The target is a SAM domain-containing protein from Clupeocephala, and the sequence used may cover only one domain of it. The binder is a nanobody (VHH).

Target sequence: MCFSLSKAADLDHHWVAQAWLTDVGLPQYSQFFHTHLVDGRLLSTLTRTDLEKHLHVSKKAHQNSLLLGIQLLHTLSFDKESRRSECGNQNTDPVVWTCHRIIKWIKEIDLKEFADNLQNSGVHGAIMVLDPSFSSDTMATALCIPCNNRAGLDQEVEPLGTPPTLHRQSSLSSSSPSCHDDQQSLRRVKVEH

Starting design: QVQLQESGGGLVQPGGSLRLSCAASGFTSRPPNEYWVRQAPEKGLEWVSTIIQTLESTYYKDSVKGRFTVSRDNAKNTLYLQMNSLKPEDAAQYYCAKRELTYDKGKGFNRSLDYRGQGTQVTVSS

The predicted pose of the binder on its target:
């Protein structure tokens, strides 16, 4: 248990500031992470307050993206190569998808005119899978899809925030008034099992 | 081996308060998603609250927002549910549950690990 955290020091601050932040979809913070010498060990200790006060990450969505990216590193035992290696496999869990891989996926599902809006958005596989507040509406907002065009968005991943016996309810917390329902918005959106 | 033990239930009057506890043993150091669920007679399980340590965030069913508070003591590996302003419709058997995402390089990811204890009864007399 403690031994997996000792490997965090092997992730040097150049790799964190460049490769890891790019995979998370937040390369705009690279200089702050670099000048603060954020290596894998320091990364594993960061709180929301640290991100805001010391690394100038003020958006809550970006804070969540980074914190869940750190959780994924922990799940992968701080192995430098595991995320990109797994992301390249055709049958891998979407939790490892980098921001770039998600952009490719959006292009493949006929939403290519919106795909580049995910640049620097902090949308990556760990936030799609592990954040219980991430929904098809959240994705549509990150893609900058107008409310009247959201009927085509489709998500096939299950967030881990779903209670064990109610796993299909994680996407139902969206309630009434953010957008008018002028079409069947659930035609291609589904709660994954 | 993970084991969960809920406690702190009991009989209260409407408007009363209870604090439920969920003590855990056998968990890894990675923080799982942790839930409170409940089951009233002749009903299915109902989600009540979630705490995600990684996000420093809590989530609540609408009907309990403002009345219930989920929290955790990491030193004791114990999850809590503070229940205030209890109503008759809150009467139920309460369970904690935990779900983990794990990875084994040879086997891949596992997202189906669910745990719950025997539960603790909350009764609200009218």
């Amino acid at each position: 248990m403690c031994f997996s955290l000792s490997k965090a020091a092997d992730l040097d601050h150049h790799w964190v500031a460049q490769a890891w932040l790019t995979d998370v979809g937040l390369p705009q913070y690279s200089q702050f992470f670099h000048t603060h010498l954020v290596d894998g060990r320091l990364l594993s200790t960061l709180t929301r307050t640290d991100l805001e006060k010391h690394l100038h990450v003020s958006k809550k969505a970006h804070q969540n993206s980074l914190l869940l990216g750190i959780q994924l590193l922990h799940t992968l035992s701080f192995d430098k190569e595991s995320r990109r290696s797994e992301c390249g496999n055709q049958n891998t869990d979407p939790v490892v998808w980098t921001c770039h891989r998600i952009i490719k996926w959006i292009k493949e599902i006929d939403l290519k005119e919106f795909a580049d809006n995910l640049q620097n958005s902090g949308v990556h596989g760990a936030i799609m899978v592990l954040d219980p507040s991430f929904s098809s509406d959240t994705m549509a907002t990150a893609l900058c899809i107008p409310c009247n065009n959201r009927a085509g968005l489709d998500q096939e991943v299950e967030p881990l925030g779903t209670p064990p016996t109610l796993h299909r309810q994680s996407s139902l917390s969206s309630s009434s008034p953010s957008c008018h329902d002028d079409q069947q918005s659930l035609r291609r959106v589904k709660v994954e099992h | 081996q993970v084991q969960l033990q809920e406690s702190g239930g009991g009989l209260v009057q409407p408007g009363g308060s209870l604090r439920l506890s969920c003590a855990a043993s056998g968990f890894t150091s990675r923080p799982p998603n942790e839930y409170w669920v409940r089951q009233a007679p002749e009903k299915g399980l109902e989600w009540v609250s979630t705490i995600i340590q990684t996000l420093e965030s809590t989530y609540y069913k609408d009907s309990v927002k403002g009345r219930f508070t989920v929290s955790r003591d990491n030193a004791k590996n114990t999850l809590y549910l503070q229940m205030n302003s209890l109503k008759p419709e809150d009467a139920a058997q309460y369970y904690c549950a935990k779900r983990e995402l794990t990875y084994d390089k040879g086997k891949g990811f596992n997202r189906s690990l669910d745990y719950r204890g025997q539960g603790t009864q909350v009764t609200v007399s009218s």

The site combines a helical face, including target R48, L67, L68, Q71 and T75, with loop residues such as target D93 and P132. Numbering is sequential along each chain and follows no antibody scheme. All structures and outcomes here are computed rather than measured, so real binding may differ.

## Variant 1: Y35H and D114Y

Introducing Y35H and D114Y gives no appreciable shift in predicted binding. In CDR1, Y35 hydrogen-bonds to the target L160 backbone and rests against target P163, whereas histidine holds no steady contact. Position 114 in CDR3 has none with either side chain. The Y35 contacts appear dispensable here, and the starting design is retained.

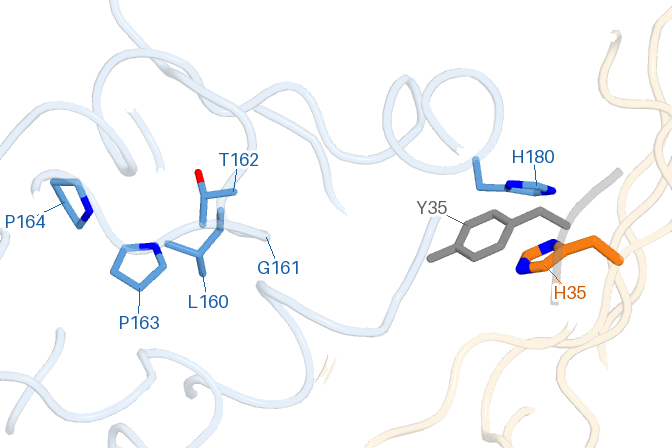
Y35H near target L160 and P163, with the old side chain in gray, the new one in orange and target residues in blue. Here and below, any dashes link polar atoms that lie close in one sampled model; the text counts only contacts that most of the models share.

## Variant 2: P32V

The P32V variant outperforms the starting design in modelled binding. The CDR1 proline has no lasting contact, but valine meets target Q71 and L130 in a shifted pose, while binder L101 leaves target L130. The added nonpolar contact in CDR1 may explain the gain. P32V is carried forward.

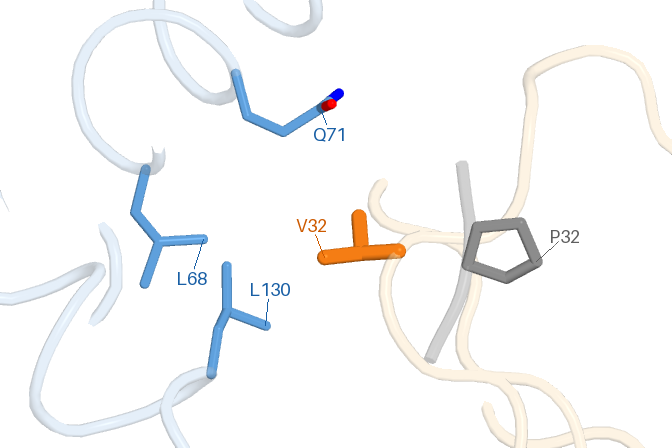
P32V beside target L68, Q71 and L130.

## Variant 3: Y103L

Predicted affinity after Y103L stands below that of the best design so far. In CDR3, tyrosine lies against target L76 and E86 and hydrogen-bonds to the latter; leucine only grazes target T75. It probably lacks both the reach and the hydroxyl this patch favors, and Y103 stays.

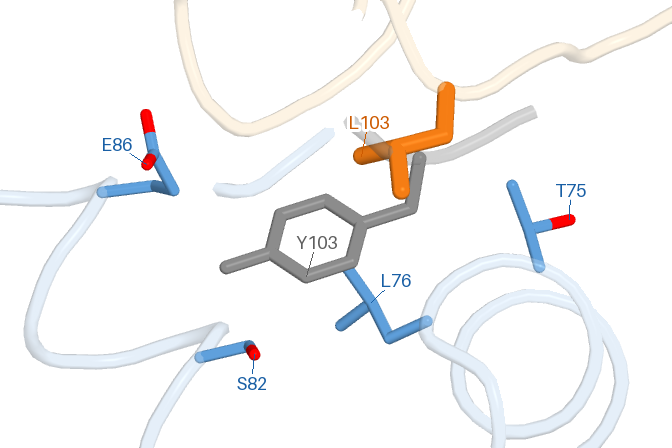
Y103L with target T75, L76, S82 and E86.

## Variant 4: L55Y and E56T

Bearing L55Y and E56T, the binder is expected to bind far less strongly. Both original CDR2 residues hydrogen-bond with target R48, and L55 nestles against target N64, L67 and L68. The variant cannot be placed reliably on the target, so its contacts are unknown. Neither substitution can be blamed alone, and both are dropped.

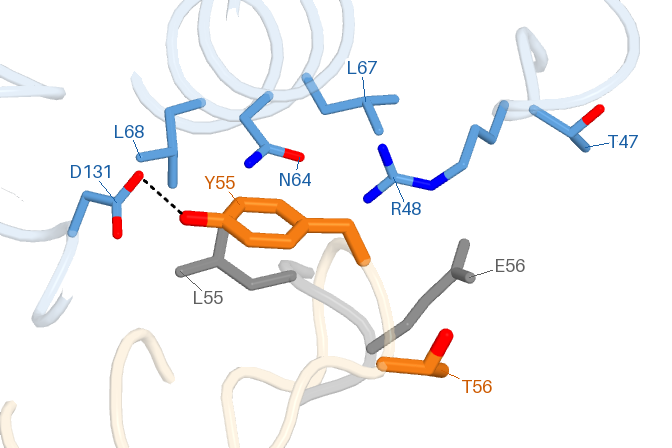
L55Y and E56T with target R48, N64, L67 and L68.

## Variant 5: D114K

Against the best design so far, D114K is computed to be about equivalent. Neither aspartate nor lysine engages the target steadily, which may be why reversing the charge is tolerated. Small rearrangements of CDR1 and CDR2 contacts bring no net benefit, and D114 remains.

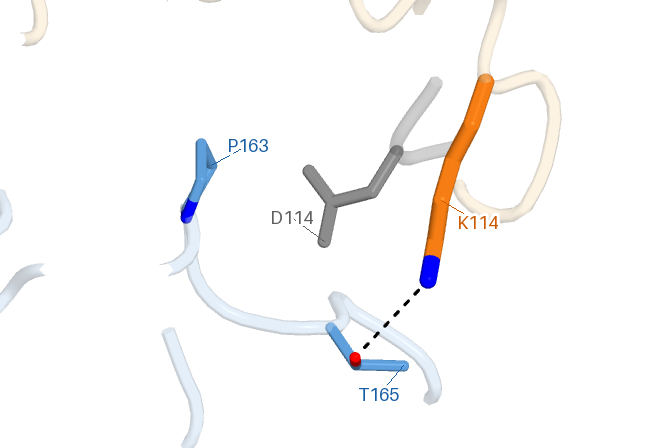
D114K with target P163 and T165.

## Variant 6: F109Y

If F109Y is made, predicted binding stays about where it was. In CDR3, phenylalanine contacts target T75, L76, V95 and V96. Tyrosine keeps target V95, reaches target L130 and hydrogen-bonds through its backbone to target D93. Losses at binder V32 and N33 may offset the new contacts, and the substitution is not kept.

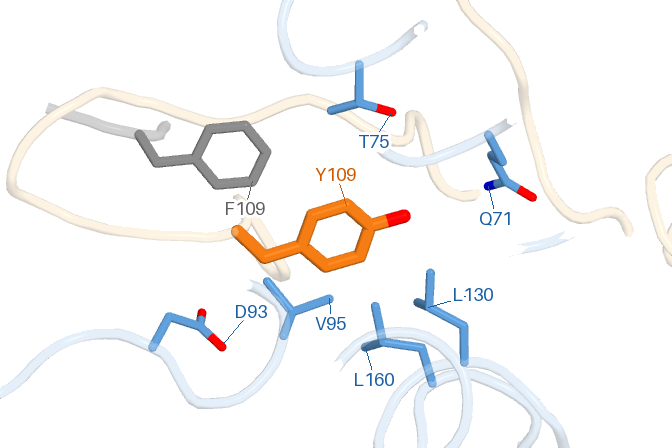
F109Y near target D93, V95 and L130, with the old binder laid onto the new pose.

## Variant 7: R30K

Introducing R30K yields no real change in expected binding. Arginine and lysine both merely brush target Q71 from CDR1, consistent with a conservative exchange at the edge of the interface. R30 is retained.

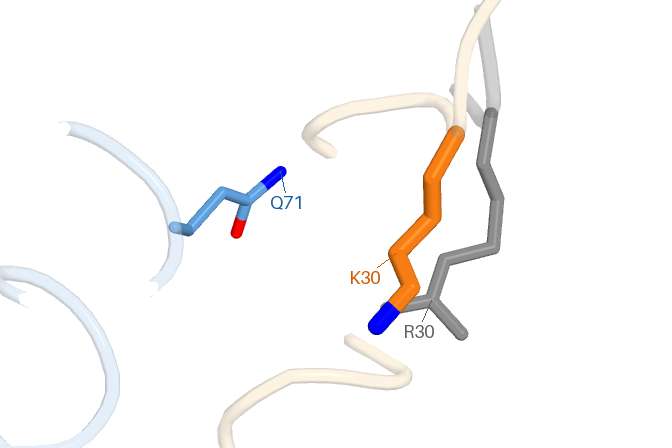
R30K near target Q71, with the old binder superimposed on the new pose.

## Variant 8: R99L

The R99L variant's predicted binding surpasses that of the best design so far. The CDR3 arginine only skims target V129 and L130, and leucine only skims the latter, so direct contacts do not explain the gain. The benefit may come from the shifted pose, in which binder T54 settles against target L68 and Q71 and binder F109 reaches target L72. R99L is carried forward with P32V.

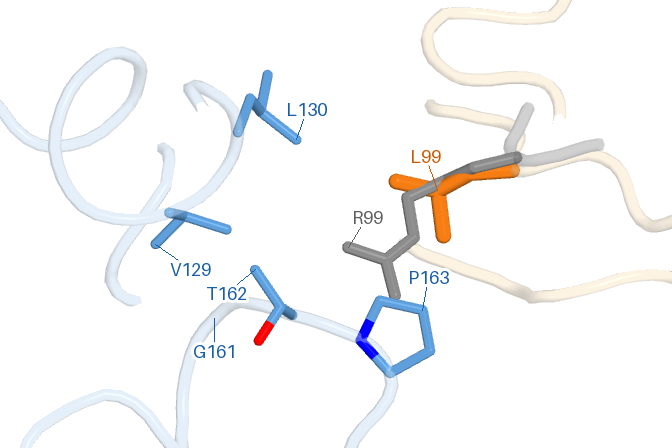
R99L with target V129, L130 and G161.

## Variant 9: Y103N and G108Y

Modelled affinity after Y103N and G108Y falls below that of the best design so far. Y103 spans target T75, L76, S82 and E86, whereas the shorter asparagine barely reaches the first two. Y108 makes only glancing contact with target E86 and N91. Loss of the ring at 103 is a plausible cause, as with Y103L, although this pair does not isolate it. Neither substitution is kept.

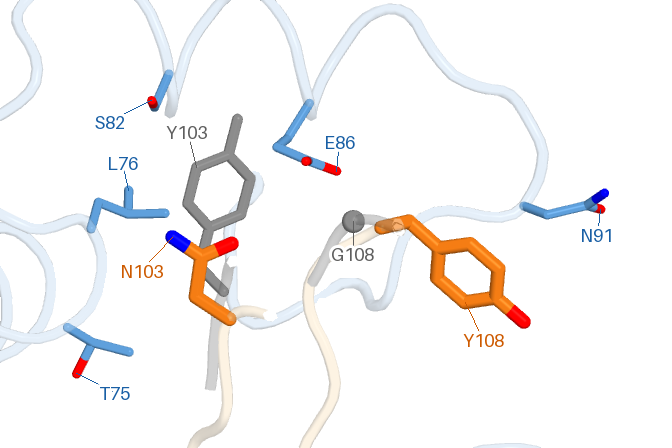
Y103N and G108Y with target T75, L76, S82, E86 and N91.

## Variant 10: L55Y and R111S

With L55Y and R111S, the binder is predicted to bind much more weakly. Y55 preserves the leucine's contacts and adds a hydrogen bond to target D131, but its neighbors T54 and E56 lose theirs to target Q71 and R48. In CDR3, serine replaces the salt bridge to target D93 with a hydrogen bond and gives up target V129. Extra bulk in CDR2, the lost charge pair or both could be responsible, and the pair is discarded.

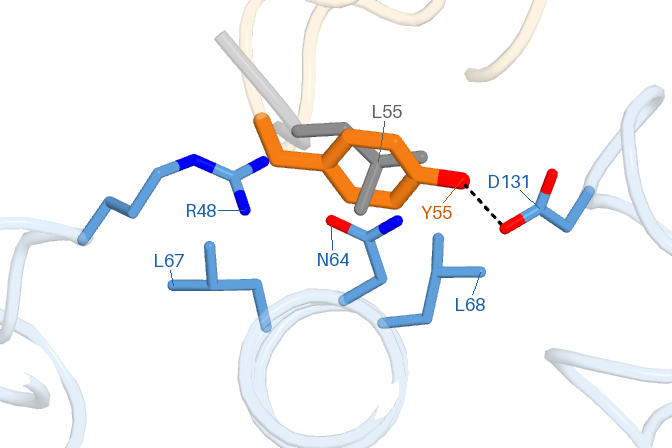
L55Y among target R48, N64, L67, L68 and D131.

## Variant 11: R30D

Compared with the best design so far, R30D comes out about equal in computed binding. R30 now hydrogen-bonds to target Q71, while aspartate makes no stable contact. That bond apparently contributes little, and the design is left unchanged.

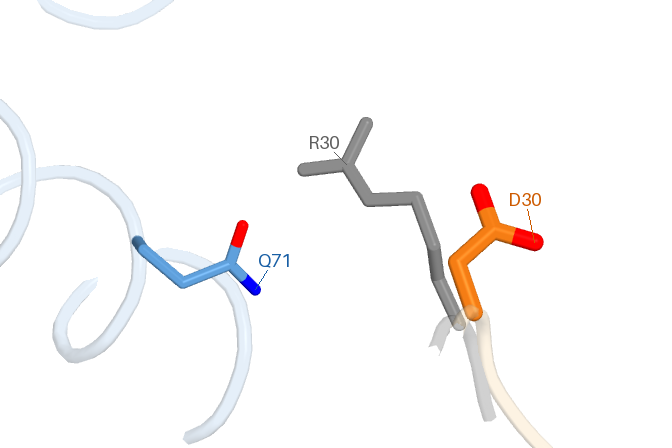
R30D near target Q71.

## Variant 12: Y59H

Making Y59H leaves predicted binding essentially level. Both CDR2 side chains lean on target P132, suggesting that either ring can cover the proline. Other contacts rearrange without net effect, and Y59 stays.

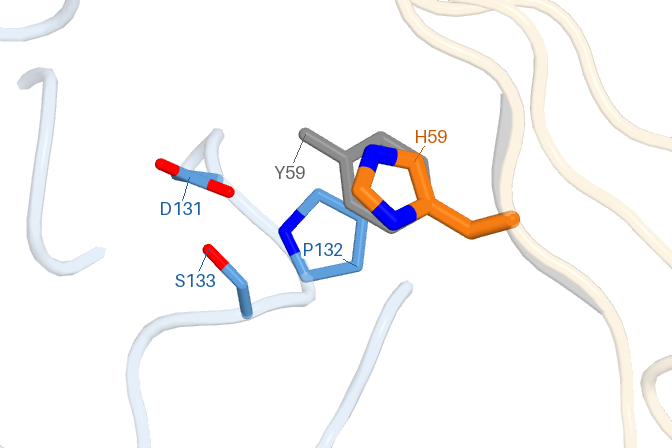
Y59H near target D131, P132 and S133, with the old binder laid onto the new pose.

## Variant 13: N33W and L55E

Introducing N33W and L55E produces a steep decline in modelled binding. In CDR1, tryptophan trades a hydrogen bond to the target L130 backbone for packing against target L68, L130 and P132. E55 keeps none of the leucine's contacts, and binder I52 and T54 also lose packing. A carboxylate probably suits the leucine-rich patch poorly, though the bulky tryptophan could also displace CDR2. Both are dropped.

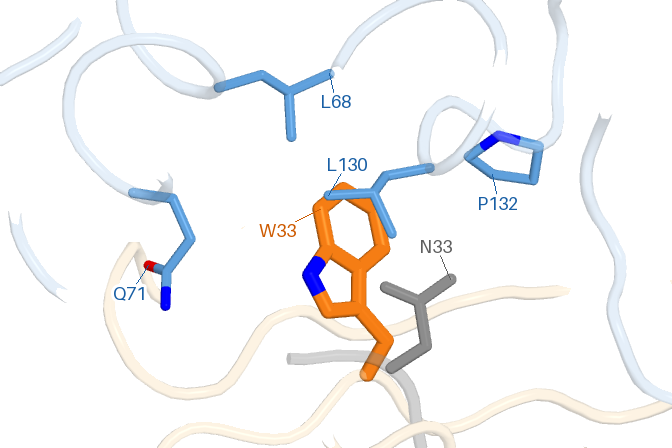
N33W with target L68, Q71, L130 and P132.

## Variant 14: I52V and F109L

The variant with I52V and F109L outperforms the best design so far in predicted binding. In CDR2, valine keeps the isoleucine's contact with target P132. L109 retains target D93 and V95 but releases target L72, T75 and V96. Meanwhile, binder L101 gains target V95, and binder Y103 hydrogen-bonds to target S82. The smaller side chains may let the loops seat better, but their effects cannot be separated. Both are carried forward.

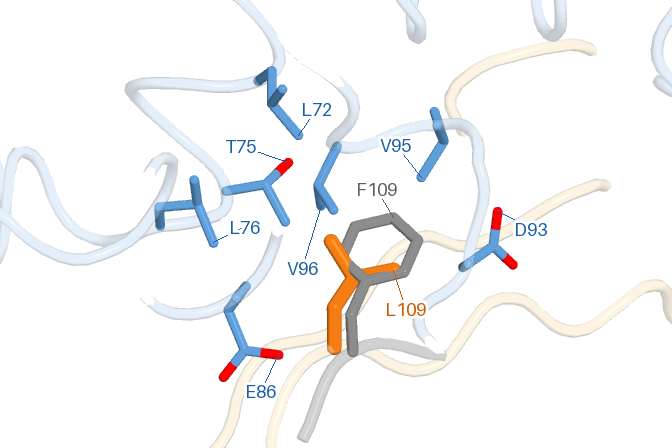
F109L with target L72, T75, D93, V95 and V96.

## Variant 15: L55P

Expected affinity after L55P stands far below that of the best design so far. Leucine contacts target N64, L67, L68 and D131, and its backbone hydrogen-bonds to target R48. Proline meets only target I70, and binder V52 and T54 lose packing as the pose shifts. Its short, constrained ring probably disrupts the fit of CDR2, and L55 is retained.

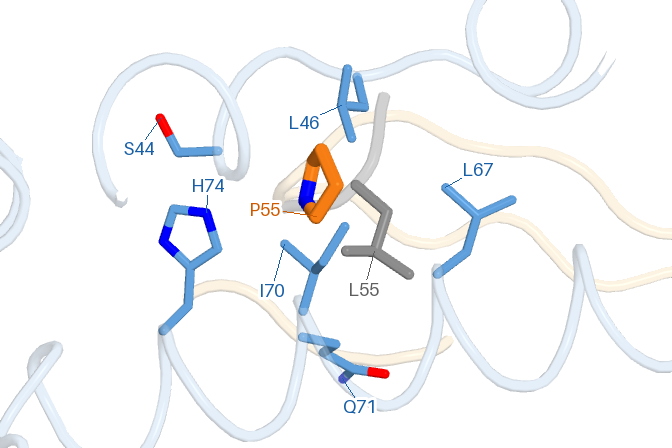
L55P near target L67, I70 and Q71, with the old binder superimposed on the new pose.

## Variant 16: L101I

Bearing L101I, the binder is predicted to bind with about the same strength. This CDR3 side chain exchanges target V95 for target T75 and L130, suggesting that either aliphatic shape fits. The substitution is not adopted.

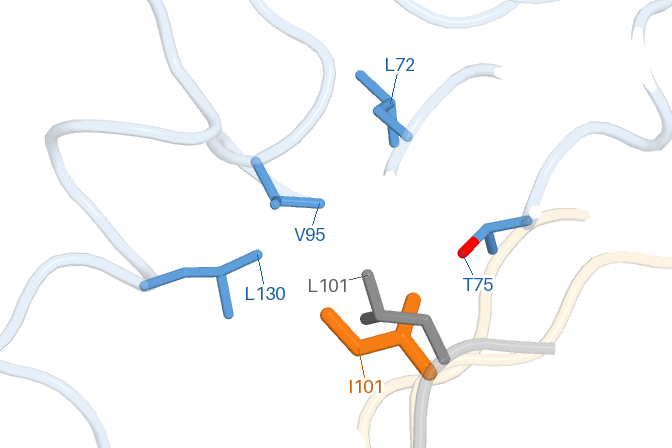
L101I with target L72, T75, V95 and L130.

## Final design

The best design overall carries P32V, I52V, R99L and F109L. Its predicted binding is far better than that of the starting design, and its interface is modelled with confidence.

Final sequence: QVQLQESGGGLVQPGGSLRLSCAASGFTSRPVNEYWVRQAPEKGLEWVSTIVQTLESTYYKDSVKGRFTVSRDNAKNTLYLQMNSLKPEDAAQYYCAKLELTYDKGKGLNRSLDYRGQGTQVTVSS

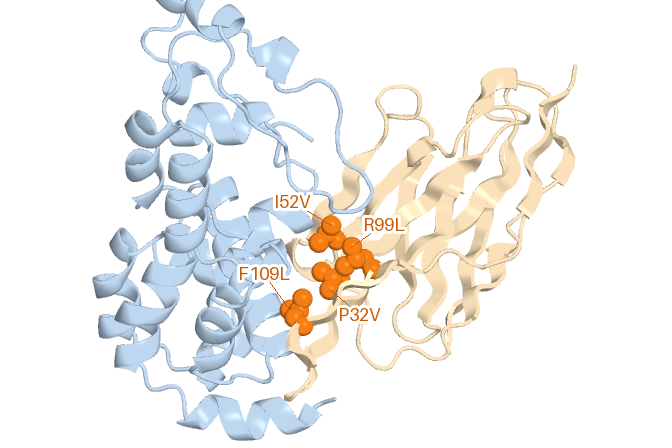
The final complex, with the target in pale blue, the binder in pale orange and side chains that differ from the start as orange spheres.

## What the target favors

The predictions favor leucine at binder position 55, against target L67 and L68, and tyrosine at 103, reaching from target T75 and L76 to S82 and E86. Around these, binder T54 hydrogen-bonds to target Q71, binder N33 bonds to the target L130 backbone, and binder R111 pairs with target D93, although none of these three is tested alone.

Modest aliphatic side chains are also favored: valine at binder position 32, leucine at 99, and valine at 52 together with leucine at 109. Binder positions 30, 35, 59, 101 and 114 tolerate the substitutions tried without benefiting from them.

The predictions argue against shortening Y103 to a nonaromatic residue and, most strongly, against disturbing L55. Proline there is highly unfavorable by itself, and every paired variant with tyrosine or glutamate at that position also shows a large loss of predicted binding.